# Fitting a minibinder to a bacterial stress induced morphogen

A tyrosine stands on one helix of this bacterial stress induced morphogen, offering a broad ring to pack against and a hydroxyl for hydrogen bonds. Near it lie a leucine, a histidine and an arginine, with a strand and several loops alongside. The binder is a helical miniprotein of 94 residues.

Target sequence: MELKTRKERLQTILEEKFKPDVLEVFDKTEEHYGHSAYIQGGETHFKVKIRSEAFRGKKTLEIHRAIYSILEEELKSGLHALEIDAGGI

Starting binder: QSKFEILADKLEKAIKNGASFKDVIEIAAKFAEESNNPALIKLAKEIKKYYESSDSKEEFLSAIFKAADKHEGDDEADDILEIIIDVVLKMIEQ

Predicted starting complex, target first:
């Protein structure tokens, strides 16, 4: 059994939950070198661009809460910052 | 025009006029502190705390989103959080 990276896990989780038309997951960790949350080797900072019918008509806070909820275990285990660019189709 | 719509307009004007991230957080925290809602007064302390402990706007948003569950069920806290999130996201895009 091969362990998935955090990028791969985020892609799988978001695809399965929201079935997006657009999903782009960017590991931004090295752009945050020197920040207090920066962890050597870390996969700690991500940007997600996601477009899904699941988000149609929802407010920004609702969308972000849904994403944070499904990613709870990642957020507990080293995902320190998550930039979300989300919306409906 | 509700007090939250007034806050949102004030913050958007401040950003257009060159307000810093610190300025935005101070405006939002002051609004929450001046309320008679205990949840908003607590939220103002958290907003200041997370601003001071975060190295970036993205880390601030992550801290605020993690904390937002503690205020679930308070409509005024959700209104302020929505405004802060929208404003900070616009600042990240600049």

Every structure and every effect on binding described here comes from computation, with nothing measured. Each candidate is built on the best design so far, the incumbent, and compared with it. Substitutions always refer to the binder. The first incumbent is the starting design, which has no reliable modelled position on the target.

## E59D

Judged against the incumbent, E59D confers no predicted change in binding. It shortens an acidic side chain on the binder's fourth helix while keeping the charge. Neither version docks convincingly, so there are no contacts to compare, and the substitution is dropped.

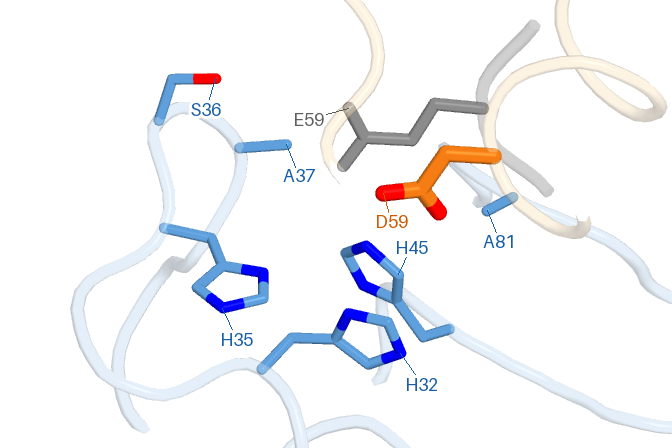
E59D near target H32, H35, S36, A37, H45 and A81, with the old side chain gray, the new one orange and the target's residues blue. In every panel, a dashed line is a polar contact in that particular model; some don't hold up in repeat predictions, and the text doesn't count them.

## F65W

The modelled interaction of the F65W variant keeps roughly the incumbent's strength. Tryptophan puts a larger aromatic ring on helix 4, but the binder still finds no definite place on the target. Phenylalanine stays.

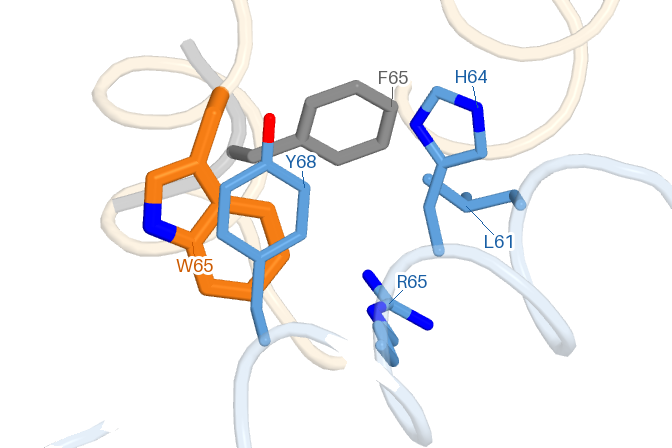
F65W with target L61, H64, R65 and Y68.

## S62I, F65Y, A68G and E72R

If S62I, F65Y, A68G and E72R were made together, binding would probably be about the same. This candidate does acquire identifiable contacts. On binder helix 4, I62 rests against target Y68 and A81, Y65 lies against target R65 and Y68, and the backbone of G68 hydrogen bonds to target R65.

In the following loop, however, binder R72 brings a positive charge close to that same arginine. Repulsion may offset the new packing, though the four effects cannot be separated. None of the substitutions is kept.

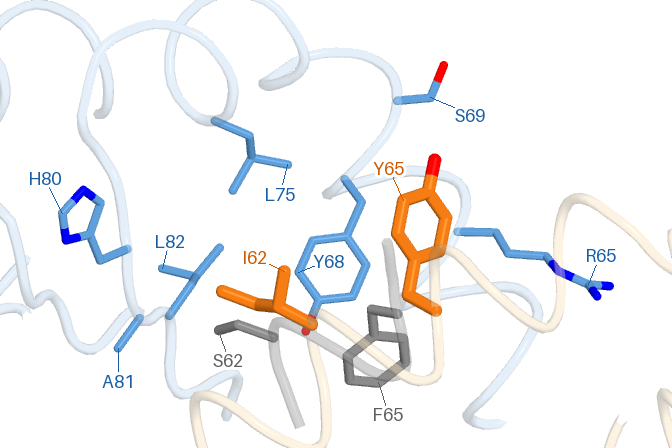
S62I and F65Y with target R65, Y68, S69, L75, H80, A81 and L82.

## D55G, F65M, D78P and E82N

Benchmarked against the incumbent, the variant with D55G, F65M, D78P and E82N ranks lower for predicted binding. It trades a ring on helix 4 for a flexible chain and removes three acids, one from a loop and two from helix 5. The proline could also disturb that helix, but without a trustworthy pose no culprit can be named. The set is discarded.

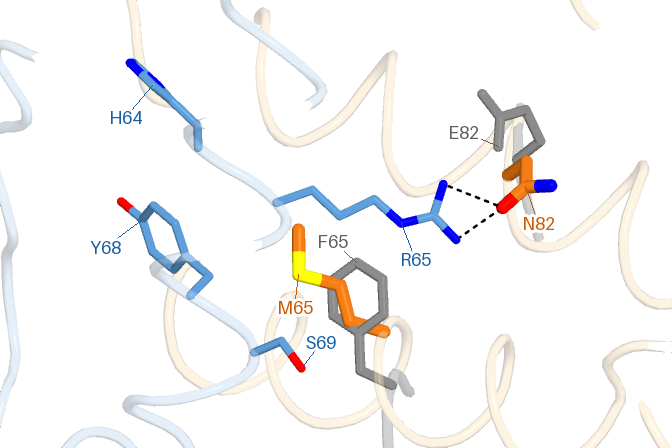
F65M and E82N with target H64, R65, Y68 and S69, the old binder laid onto the new pose.

## E59Q

The computed verdict on E59Q is reduced binding. Glutamine keeps the length of glutamate but loses its charge. Since aspartate was tolerated, the charge may matter here, although no dependable contacts support that inference. Glutamate remains.

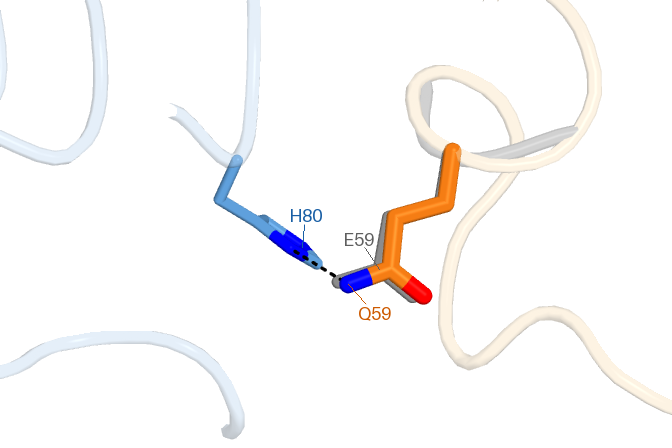
E59Q with target H80, the old binder laid onto the new pose.

## D55I, E58Q, K66D and E82Q

Together, D55I, E58Q, K66D and E82Q are predicted to make the binder hold the target less well. Three acids become neutral and a lysine on helix 4 becomes acidic. The docking remains uncertain and offers no explanation, and the incumbent stands.

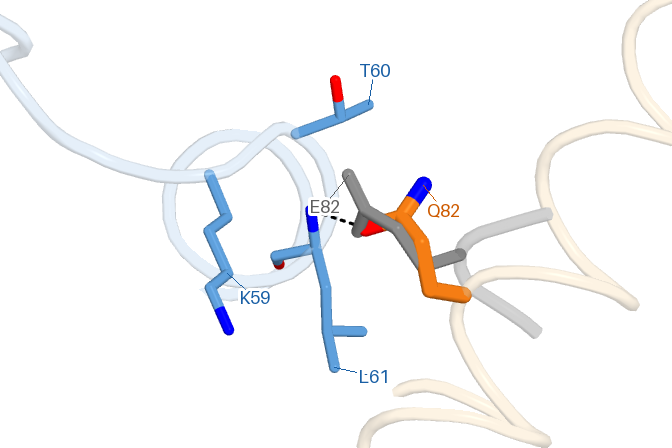
E82Q with target K59, T60 and L61.

## L61R, F65Y, E82T and L89R

Against the incumbent, L61R, F65Y, E82T and L89R confer diminished binding in the prediction. Two binder leucines, on helices 4 and 5, become arginines, while a ring gains a hydroxyl and an acid is lost. Charging hydrophobic positions can unsettle a helical bundle, but this unplaced candidate cannot show whether that happens. It is set aside.

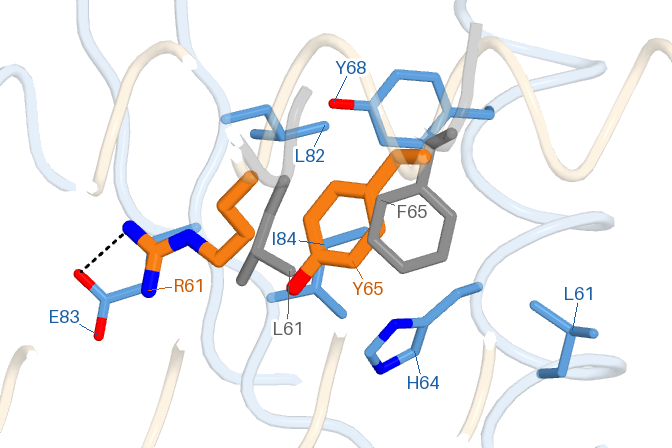
F65Y and L61R with target L61, H64, Y68, L82, E83 and I84.

## D55K, K66E, E72D and E82D

The interaction made by the D55K, K66E, E72D and E82D variant is expected to lose strength against the incumbent. Two charges are reversed and two acids shortened. Again no binding geometry is secure enough to explain the loss, and nothing is carried forward.

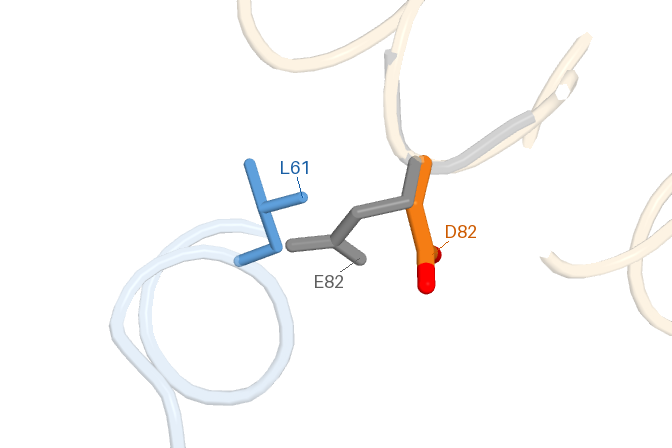
E82D with target L61, the old binder laid onto the new pose.

## E59I, F65S, A68E and L89W

With E59I, F65S, A68E and L89W, binding would probably be compromised. Helix 4 loses its ring at 65 and has an acid moved along its length, while helix 5 gains a bulky indole. The model cannot place this binder either, so the cause is unresolved and the starting design remains the incumbent.

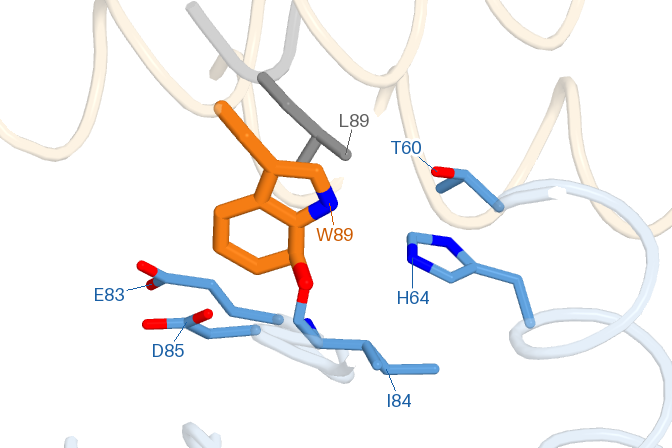
L89W with target T60, H64, E83, I84 and D85.

## I85L

Benchmarked against the incumbent, the I85L variant ranks far higher for predicted binding. The binder now settles into a defined position, with L85 on helix 5 nestled against target T60, L61 and H64.

The two side chains are isomers, so the difference presumably lies in shape. Isoleucine branches right beside the backbone, whereas leucine branches one carbon farther out and sits more comfortably in a helix. That may let its methyl groups fit this patch as the helices come together. This candidate becomes the incumbent.

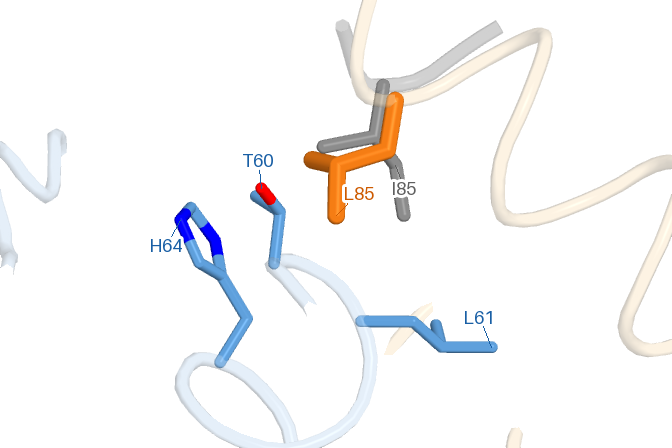
I85L with target T60, L61 and H64.

## L81I

The computed verdict on L81I is greatly reduced binding. Binder L81, one turn from L85, touches target L61 in the incumbent, and with isoleucine there the defined pose is lost altogether. This is the previous swap in reverse, and it suggests that both positions depend on leucine's shape as well as its hydrophobicity. L81 stays.

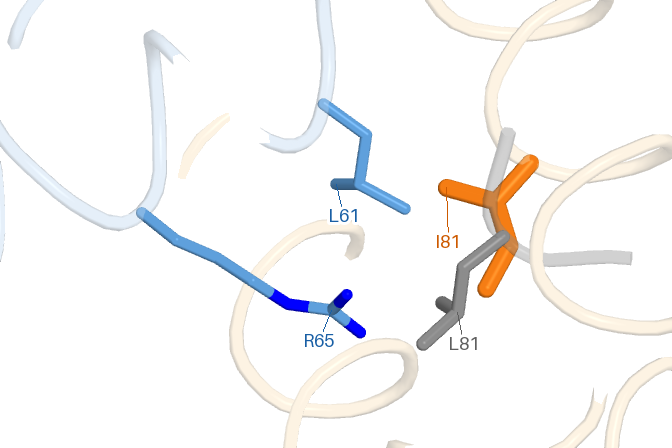
L81I with target L61 and R65.

## S62T

S62T is predicted to make the binder hold the target better. On helix 4, the serine touches target Y68 and hydrogen bonds both to it and to the backbone of target L82. Threonine gives up the hydrogen bond to the tyrosine, but keeps the other two interactions and adds packing against target A81.

The likely advantage is a methyl group that fills space beside the strand while the hydroxyl still serves the backbone. The earlier isoleucine also reached A81 but had no hydroxyl, although its different background limits the comparison. T62 is carried forward.

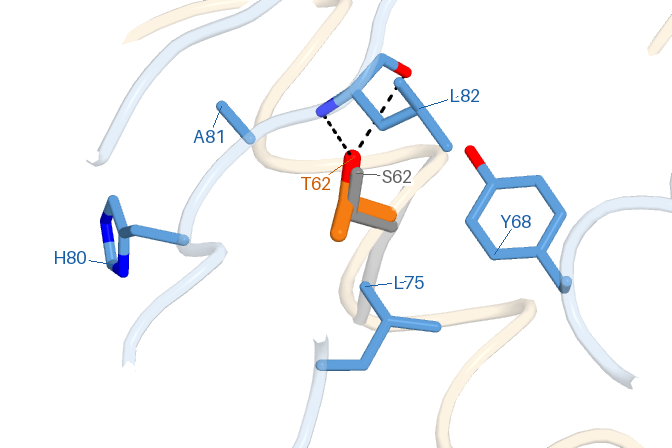
S62T with target Y68, L75, H80, A81 and L82.

## D69M

Judged against the incumbent, D69M confers diminished predicted binding. The aspartate on helix 4 has no persistent partner on the target, whereas methionine reaches target Y68. That added contact does not explain the loss. Removing an acid from a face that approaches target R65 might cost something, but this is conjecture. The incumbent keeps D69.

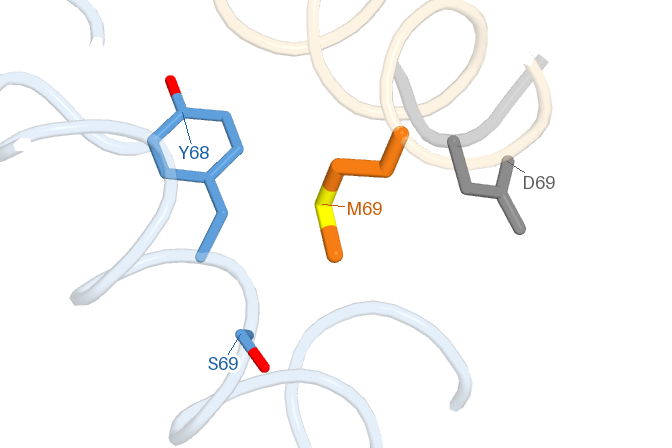
D69M with target Y68 and S69.

## D55E, E58P, D69M and G73E

The modelled interaction of the D55E, E58P, D69M and G73E variant gains strength over the incumbent. In the binder's loop, D55 made no lasting contact, but the longer E55 lies against target H35 and S36 and hydrogen bonds to both the side chain and backbone of S36. Binder E58 sat against target E83, acid beside acid, and P58 retains the packing without the repulsion.

Binder M69 touches target Y68 and E72, while loop position 73 has no stable contact before or after. The new hydrogen bonds and the relieved repulsion are plausible causes, but no substitution can take sole credit, and methionine 69 was unfavorable alone. All four enter the incumbent.

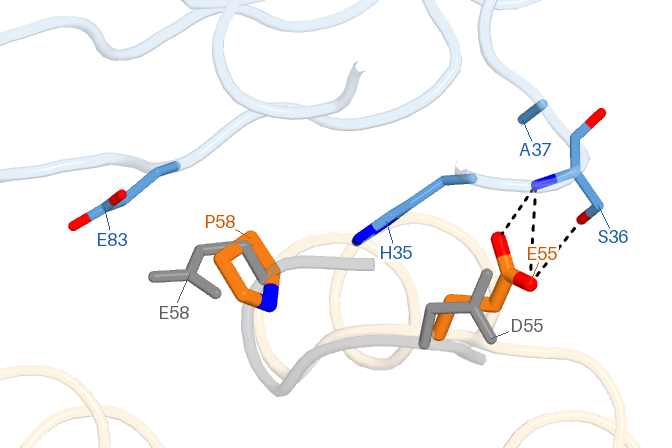
D55E and E58P with target H35, S36, A37 and E83.

## F65M

If F65M were made now, binding would probably be improved. Binder F65 lies against target L61, R65 and Y68, and methionine keeps all three while adding H64. A flexible chain may follow this uneven helical surface better than a rigid ring.

The surrounding interface shifts too. Binder K66 now meets target Y68, and binder M69 gains target R65 and S69. Meanwhile binder P58, T62 and L89 lose their packing with target E83, Y68 and H64, respectively.

F65M appeared earlier in a losing set, but with three other substitutions and no defined pose. Here it is tested alone, and it is kept.

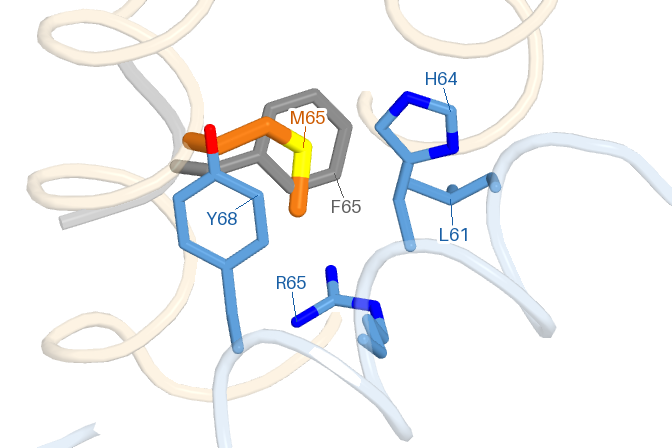
F65M with target L61, H64, R65 and Y68.

## K90D

Benchmarked against the incumbent, the K90D variant ranks about equally for predicted binding. Neither side chain at this helix 5 position keeps a contact with the target, which probably explains why reversing the charge matters so little. Lysine is retained.

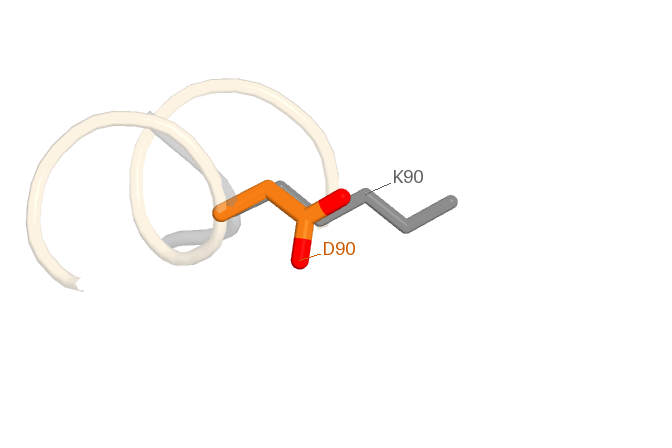
K90D, with no target residue close enough to be drawn.

## The resulting design

The best design carries D55E, E58P, S62T, F65M, D69M, G73E and I85L. Its predicted binding is far better than that of the start, and its interface is modelled with confidence.

Final binder: QSKFEILADKLEKAIKNGASFKDVIEIAAKFAEESNNPALIKLAKEIKKYYESSESKPEFLTAIMKAAMKHEEDDEADDILEIILDVVLKMIEQ

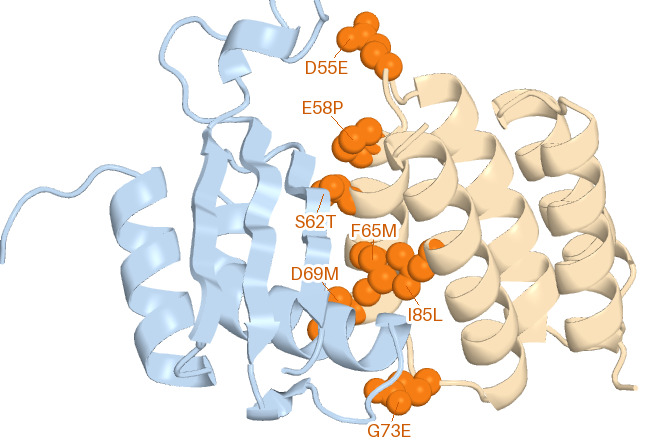
The whole final complex, with the target pale blue, the binder pale orange and side chains that differ from the start as orange spheres.

## What this target wants

The predictions favor a hydrophobic center against the target helix that bears L61, H64, R65 and Y68. Leucines at binder positions 81 and 85 cover target L61, and a flexible methionine at 65 spans all four residues. Beside them, binder T62 offers a methyl to target A81 and a hydrogen bond to the backbone of target L82.

Polar contacts ring this center in the final model, though most are not tested singly. Binder E73 and D78 form salt bridges with target R65. Binder E82 hydrogen bonds to target T60 and the backbone of T60 and L61, and binder D86 also engages T60. Binder E55 holds target S36, binder E59 hydrogen bonds to target H45, and binder K66 reaches the backbone of target L75.

The predictions argue most strongly against isoleucine at binder 81 or 85. More tentatively, they discourage neutralizing binder E59, placing a positive charge beside target R65, or setting an acid beside target E83, where binder E93 still sits. An extra contact is not enough by itself, as D69M shows, and what the models reward most clearly is a side chain shaped to fit its patch.